Mutations in a nanobody against Complexin-2

The target, annotated as Complexin-2 from Eubacterium: MNKFITVYNIMLFVWHAVSEYKDRDISDDAVCEEMVRELNGICRAYPEEHEKSLVRTIATAIMEYIYEK

The starting nanobody: QVQLQESGGGLVQAGGSLRLSCAASGGSVSRYVVGWFRQAPGKEREFVAASSGSGSTTYYADSVRGRFTISRDNAKNTVYLEMNSLKPEDTAVYYCAADWDIIGDPYSESYYRFWGQGTQVTVSS

Here is the predicted structure of the unmutated complex.
Amino acid sequence: MNKFITVYNIMLFVWHAVSEYKDRDISDDAVCEEMVRELNGICRAYPEEHEKSLVRTIATAIMEYIYEK
Amino acid sequence: QVQLQESGGGLVQAGGSLRLSCAASGGSVSRYVVGWFRQAPGKEREFVAASSGSGSTTYYADSVRGRFTISRDNAKNTVYLEMNSLKPEDTAVYYCAADWDIIGDPYSESYYRFWGQGTQVTVSS
């Protein structure tokens, strides 16, 4: 698998998943759990541990910027 | 930003019990895997236990399995470590740590970005 294509797809999927919640109130635990479940679905789509780690790193960095101060 | 504060540490005799609390503020603890780590003098910090955001999955180091129980009360925004059958080798500073409940390795320190300041547990013989 071409690693450049993999990185592009991971960034795209993670951004899409997080951006779906831009007008939702993620302080509501049910909404937050829905978003986290979707992100974990992305993680499960990648069998390699370093790919899962990349998904997690990108997702937590984006959520830190958006939702944590 | 989520902040964590441990409490409940102290001096206890071998065979005794202690319950540690990790109170979260600035964010809901239900979002996070919360882990407990400990560091004895002169040793590297080591994993003790962790709980998934819902509490449905728990993780334990082999050295504490069967003696320690991690639990959480998300309504009180607090995670607990109940320590039973304490031994002198359990003496350490105990830290709670947290990060988003996204797939990774809860046994690893690098999983967790947010850390408490620690609480001392001393088990005397």
């Amino acid at each position: 698998m071409n690693k450049f294509i993999t990185v592009y797809n991971i960034m795209l999927f993670v951004w899409h998943a997080v951006s779906e919640y831009k007008d939702r109130d993620i302080s509501d635990d049910a909404v937050c759990e829905e978003m986290v479940r979707e992100l974990n679905g992305i993680c499960r789509a990648y069998p390699e541990e370093h790919e899962k780690s990349l998904v997690r790193t990108i997702a937590t960095a984006i959520m830190e910027y958006i939702y944590e101060k | 930003q989520v902040q964590l504060q441990e409490s409940g540490g102290g001096l206890v005799q071998a065979g005794g019990s202690l319950r540690l609390s990790c109170a979260a503020s600035g964010g809901s603890v239900s979002r996070y895997v919360v882990g407990w780590f400990r560091q004895a003098p002169g040793k590297e910090r080591e994993f003790v236990a962790a709980s998934s955001g819902s509490g449905s999955t728990t993780y334990y180091a082999d050295s504490v399995r069967g003696r320690f129980t991690i639990s959480r009360d998300n309504a009180k925004n607090t995670v607990y470590l109940e320590m039973n059958s304490l031994k002198p080798e359990d003496t350490a500073v105990y830290y709670c740590a947290a990060d988003w409940d996204i797939i990774g390795d809860p046994y690893s320190e690098s999983y967790y970005r947010f850390w408490g300041q620690g609480t001392q547990v001393t088990v005397s013989s």

The site was a mostly helical surface, with hydrophobic residues such as Val36 and Met63 lying among charged ones. The binder's CDR3 made most of the contacts, reaching target Asn40, Arg56 and Glu64, while CDR1 lay against target Ile26, Asp29 and Cys32. Numbering is sequential along each chain, with no antibody scheme applied.

All structures and outcomes here were computed, and none was measured in a laboratory. Each design was compared with its parent, the best design up to that point. Mutations are always in the binder, and the residues they contact belong to the target.

1. The first design combined Arg31Trp in CDR1 with Ile103Tyr in CDR3. Arg31 had hydrogen-bonded to the target's Ile26 backbone and touched Cys32; Ile103 had lain against Asn40, Cys43 and Arg44, its backbone bonded to Asn40. Predicted affinity improved, and this became the parent. Trp31 kept the arginine's contacts and added packing against Ile26 and Tyr67. Tyr103 lay against Cys43 and Lys52, hydrogen-bonded to Glu49 and added a backbone bond to Arg56. Either aromatic could have helped by covering more surface.

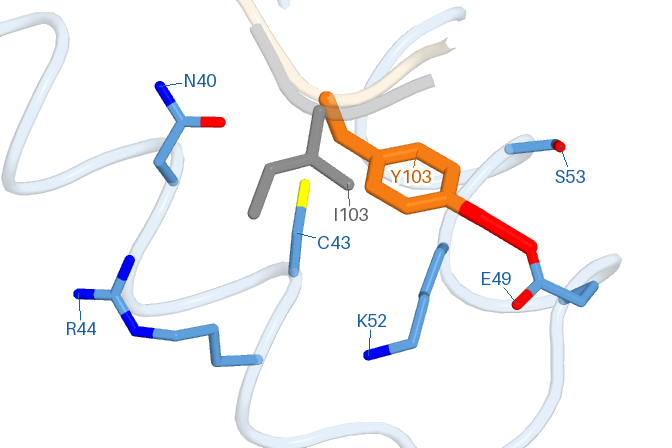
Ile103Tyr near target Asn40, Cys43, Glu49 and Lys52, with the old side chain gray, the new one orange and target residues blue. Each close-up shows one of several predicted models, with close polar atoms joined by dashes; the text follows the consensus of the predictions, so the two can differ.

2. Trp31Arg was paired with Trp100Phe in CDR3. Trp31 had covered target Ile26, Cys32 and Tyr67, while Trp100 had rested on Thr60, Met63 and Tyr67 and hydrogen-bonded to Glu68. After these mutations, the model showed a large loss of affinity. Arg31 touched only Cys32, and Phe100, which has no ring NH, lost Glu68 as well as Tyr67. Losing either indole may have been costly.

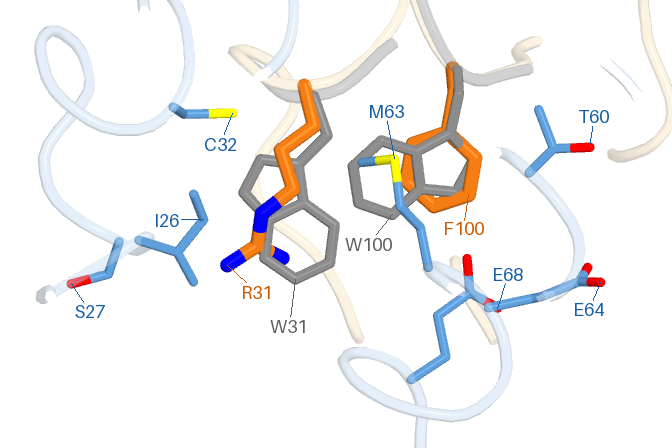
Trp100Phe and Trp31Arg with target Ile26, Cys32, Met63 and Glu68.

3. Tyr103Pro replaced the ring that met target Cys43, Lys52 and Glu49, at a position whose backbone bonded to Asn40 and Arg56. Relative to the parent, it was predicted to bind far worse. The model could not place the binder reliably. Proline removes the backbone NH and restricts the loop, so the damage probably went beyond the missing ring.

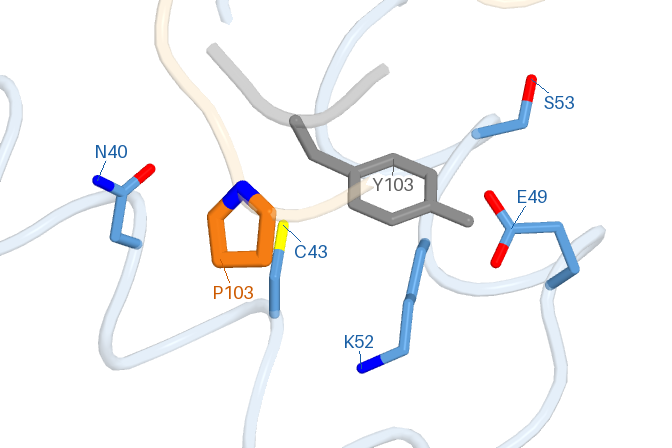
Tyr103Pro with target Asn40, Cys43, Glu49 and Lys52.

4. Ser30Asp in CDR1 came with Arg113Lys in CDR3. Ser30 had hydrogen-bonded to target Asp29, and Arg113 had formed a salt bridge with Glu64. The pair was predicted to leave the binder holding much less tightly. Asp30 put a negative charge beside Asp29; Lys113 kept the bridge but sat near the positive Arg56. Repulsion at either place could have contributed.

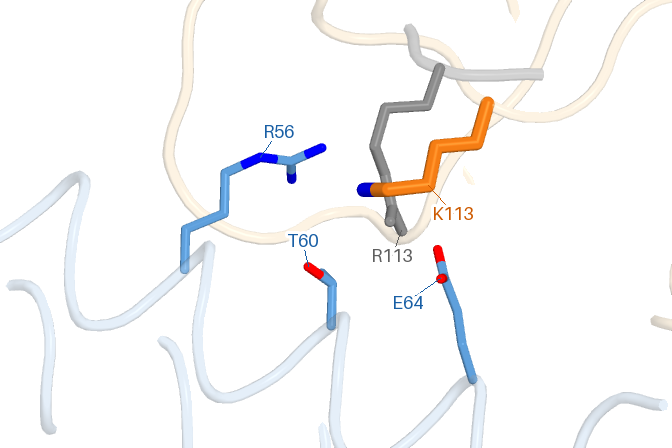
Arg113Lys with target Arg56, Thr60 and Glu64.

5. The Ser30Glu variant changed only the serine that bonded to target Asp29. It was a much weaker binder in the prediction. Glu30 again brought like charges together, and hydrogen bonds from binder Val2, Gly26 and Trp31 disappeared. Repulsion from Asp29 seemed enough to unsettle this edge of the interface.

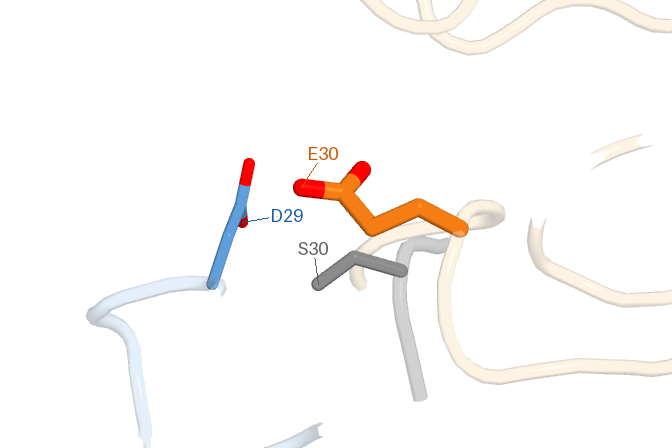
Ser30Glu beside target Asp29.

6. Tyr103Ser and Tyr111Ser exchanged two CDR3 rings for small polar groups. Tyr103 had reached target Cys43, Glu49 and Lys52, and Tyr111 had both packed against and hydrogen-bonded to Arg56. Computed affinity declined steeply. Ser103 kept its backbone bonds but lost the ring's partners, and Ser111 made no lasting contact. The backbone bonds at 103 apparently could not make up for the missing side chains.

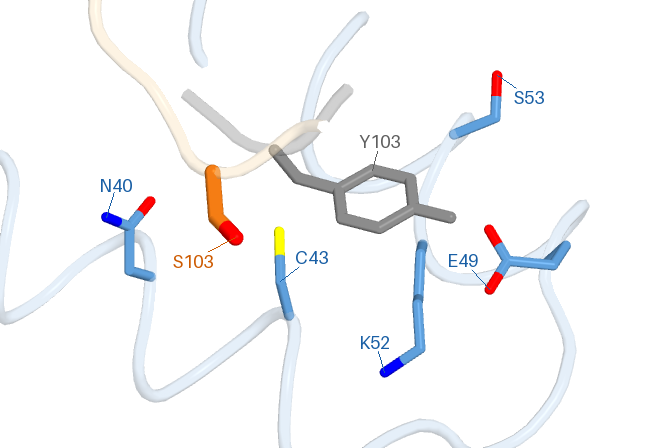
Tyr103Ser with target Asn40, Cys43, Glu49 and Lys52.

7. Ile102Val was combined with Tyr111Asp. Ile102, in CDR3, had nestled against target Leu39, Arg56 and Met63, and Tyr111 had covered Arg56. With these changes, the binder was expected to lose affinity. Its pose shifted, with Trp100 moving onto Val36 and Leu39. Val102 had no persistent partner, and Asp111 kept only a backbone bond to Arg56. Both smaller side chains plausibly fitted the original site less well.

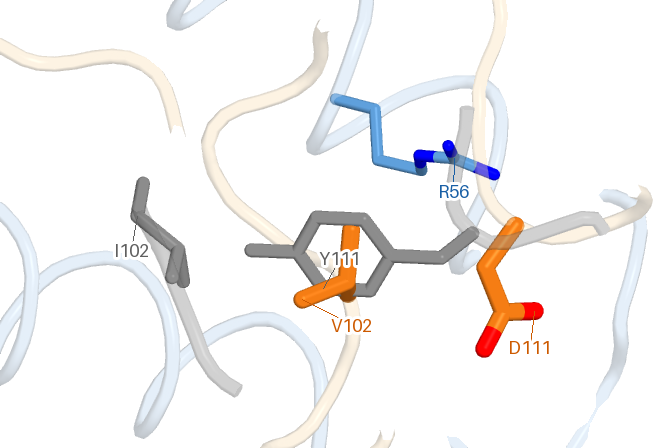
Ile102Val and Tyr111Asp near target Arg56, with the parent laid onto the new pose.

8. Tyr111Asp was then made alone, removing the ring from target Arg56. Against the parent, it was predicted to bind far worse. Despite its complementary charge, Asp111 formed no salt bridge and kept just the backbone bond, while binder Trp100 lost its own bond to Arg56. This arginine seemed to prefer an aromatic face here. The contacts did not clearly explain why design 7 had suffered less.

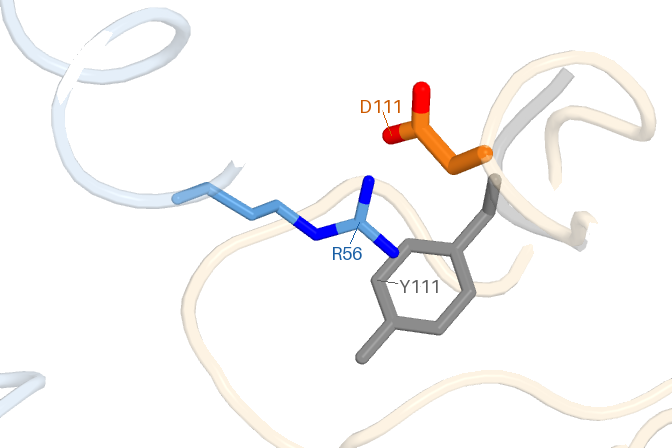
Tyr111Asp beside target Arg56.

9. Ser30Gly and Tyr111Phe each removed a hydroxyl, from residues that had hydrogen-bonded to target Asp29 and Arg56 respectively. Together they left the binder gripping more tightly in the prediction, and this became the parent. Gly30 only grazed Cys32, Phe111 still lay against Arg56, and binder Trp31 gained Met35 and Met63. The ring at 111 thus appeared to matter more than its hydroxyl, although the gain could not be assigned to either mutation.

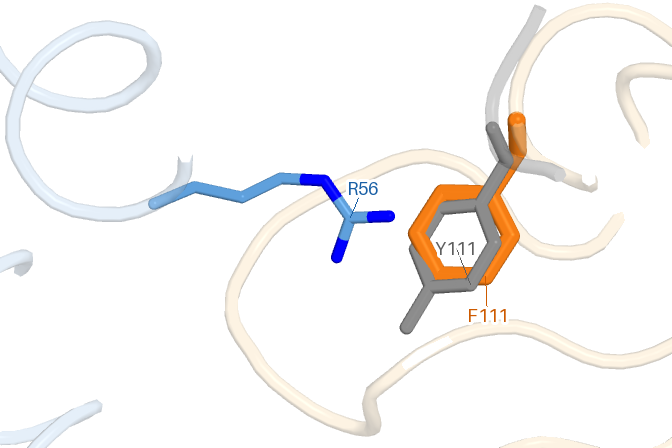
Tyr111Phe beside target Arg56.

10. The next variant carried Ser54Thr in CDR2 and Arg113Ser. Ser54 had touched target Glu33; Arg113 had bridged to Glu64 while lying near the like charge of Arg56. It was modelled as a weaker binder than its parent. Thr54 still touched Glu33, but Ser113 had no regular partner. The lost salt bridge was the likelier cause, though it was not tested alone.

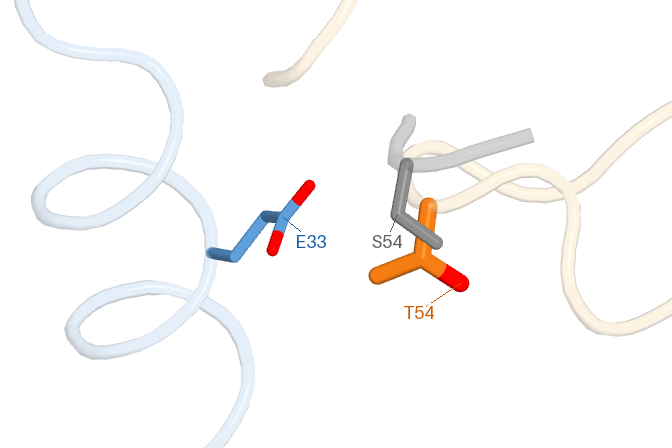
Ser54Thr beside target Glu33.

11. Trp31Arg was tried with Asp101Gly in CDR3. Trp31 had covered target Ile26, Cys32, Met35 and Met63, and Asp101 had touched Val36 and bonded through its backbone to Asn40. Predicted affinity fell sharply. Arg31 found the Tyr67 backbone but lost the methionines, while Gly101 merely brushed the surface and gave up the Asn40 bond. Reduced hydrophobic contact, a more flexible loop, or both may have been responsible.

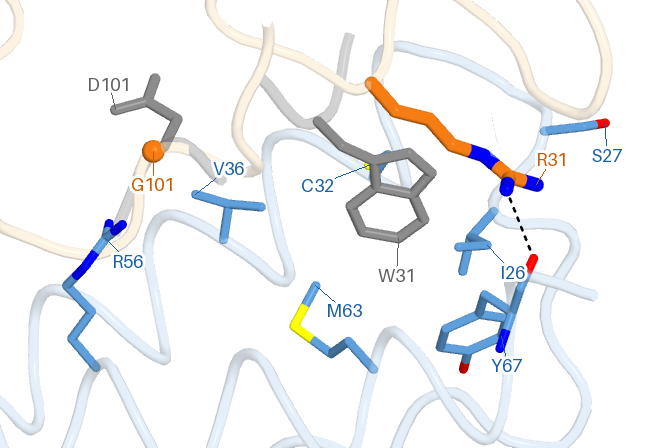
Trp31Arg and Asp101Gly with target Ile26, Cys32, Val36 and Met63.

12. Gly53Asn added a side chain at a CDR2 position that had made no lasting contact. After this mutation, the model showed a gain in affinity, and the design became the parent. Asn53 hydrogen-bonded to target Glu33. Elsewhere, binder Trp31 traded Met35 and Met63 for Glu68, and Gly26 regained a backbone bond to Lys69. The amide probably helped by giving a nearby carboxylate a donor.

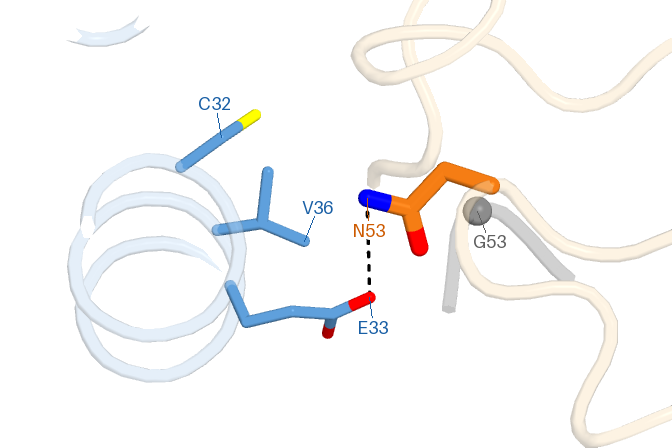
Gly53Asn with target Cys32, Glu33 and Val36.

13. Gly26Trp in CDR1 accompanied Tyr103Leu. Gly26 had bonded backbone to backbone with target Lys69, and Tyr103 had met Cys43, Lys52 and Glu49. Relative to the parent, the pair was expected to bind far worse. Trp26 lay against Glu68 and Lys69 without the backbone bond, and Leu103 kept the packing but lost Glu49. Crowding at the target's C terminus or the missing hydroxyl could account for this.

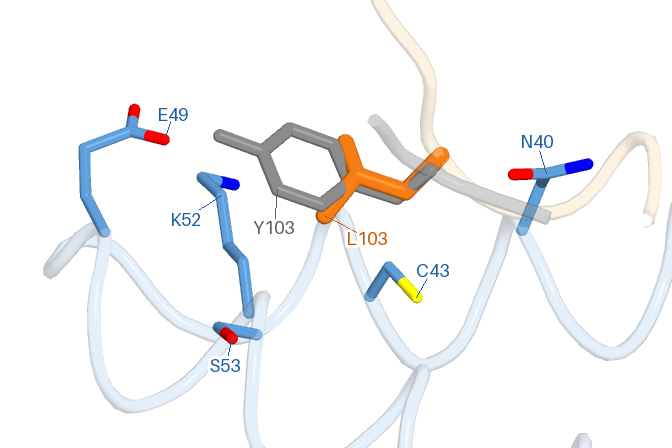
Tyr103Leu with target Asn40, Cys43, Glu49 and Lys52.

14. Trp100Phe was combined with Tyr103Pro. Trp100 had contacted target Ile26, Met63, Tyr67 and Glu68, and Tyr103 had spanned Asn40, Cys43, Glu49 and Lys52. These mutations were predicted to loosen binding greatly. No dependable pose emerged. Proline at 103 had done the same alone in design 3, so little could be inferred about Phe100.

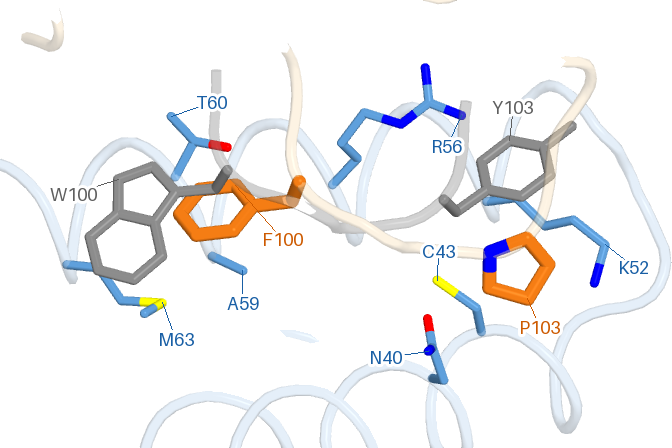
Trp100Phe and Tyr103Pro with target Asn40, Cys43, Arg56 and Met63.

15. The Ile102Pro variant replaced a residue that sat among target Val36, Leu39, Arg56 and Met63, its backbone bonded to Arg56. It was by far the weaker binder in the prediction, and its position on the target was uncertain. Proline probably distorted the loop as well as filling this hydrophobic patch poorly, which would fit the lost packing with valine in design 7.

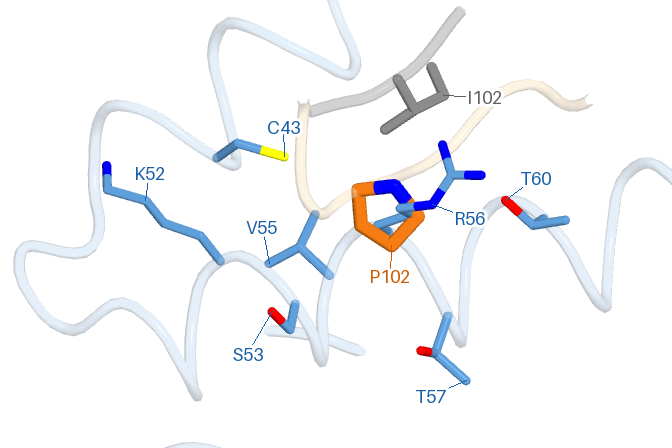
Ile102Pro near target Lys52, Arg56 and Thr60, with the variant laid onto the parent's pose.

16. Gly26Glu came with Ser54Lys. Gly26 had bonded to the target's Lys69 backbone, and Ser54 had by now acquired side-chain and backbone hydrogen bonds to Glu33. Computed affinity dropped a long way. Glu26 made no lasting contact, and Lys54 exchanged the hydrogen bonds for a salt bridge to Glu33. As in design 13, replacing Gly26 cost the Lys69 bond, suggesting that glycine suited this spot, though Lys54 may have contributed.

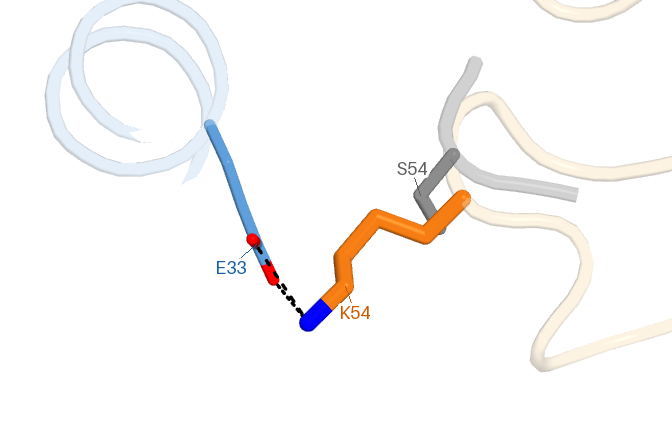
Ser54Lys beside target Glu33.

17. Trp31Arg was paired with Tyr103Val. Trp31 had covered target Ile26, Cys32, Tyr67 and Glu68, and Tyr103 had reached Cys43, Glu49 and Lys52. With these mutations, the binder was predicted to lose much of its affinity. The model settled on no reliable pose, leaving no contacts to interpret. Removing aromatic anchors from two loops at once was a plausible cause.

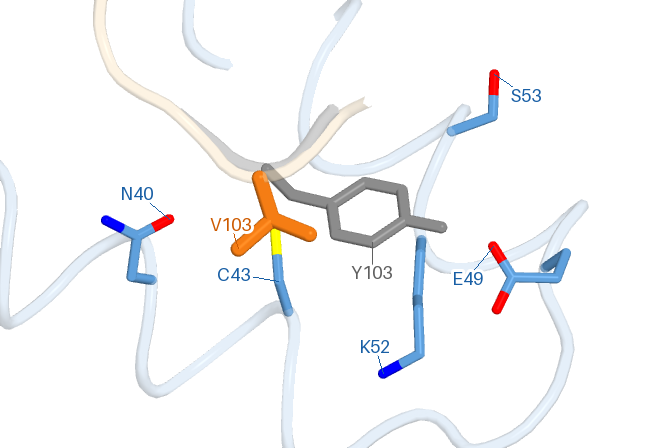
Tyr103Val with target Asn40, Cys43, Glu49 and Lys52.

The best design overall was design 12, carrying Ser30Gly, Arg31Trp, Gly53Asn, Ile103Tyr and Tyr111Phe. It had a confidently modelled interface and was predicted to bind far better than the start.

Its sequence: QVQLQESGGGLVQAGGSLRLSCAASGGSVGWYVVGWFRQAPGKEREFVAASSNSGSTTYYADSVRGRFTISRDNAKNTVYLEMNSLKPEDTAVYYCAADWDIYGDPYSESFYRFWGQGTQVTVSS

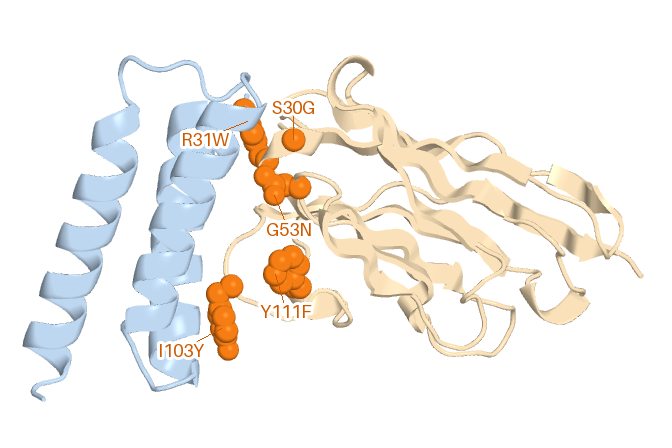
The final complex, with the target pale blue, the binder pale orange and the side chains that differ from the start as orange spheres.

The predictions favored large aromatic and hydrophobic side chains at the core of the interface. Binder Trp31 and Trp100 covered the target's Ile26 and Tyr67 region, Ile102 filled the patch at Val36, Leu39 and Met63, and Tyr103 lay on Cys43 and Lys52 while bonding to Glu49. Position 111 needed a ring against target Arg56, and phenylalanine sufficed. Backbone bonds from CDR3 to Asn40 and Arg56 ran through this core.

Around it, the predictions favored neutral hydrogen-bond donors at binder 53 and 54 facing target Glu33, glycine at 26 beside Lys69, and a small uncharged residue at 30. Binder Asp99 paired with target Arg56, and Arg113 with Glu64 and Glu68. The clearest things to avoid, each shown by a single mutation, were an acid at 30 next to target Asp29, aspartate in place of the ring at 111, and proline at 102 or 103. The preferences at 26, 31, 54, 100 and 113 rested on paired mutations and were less certain.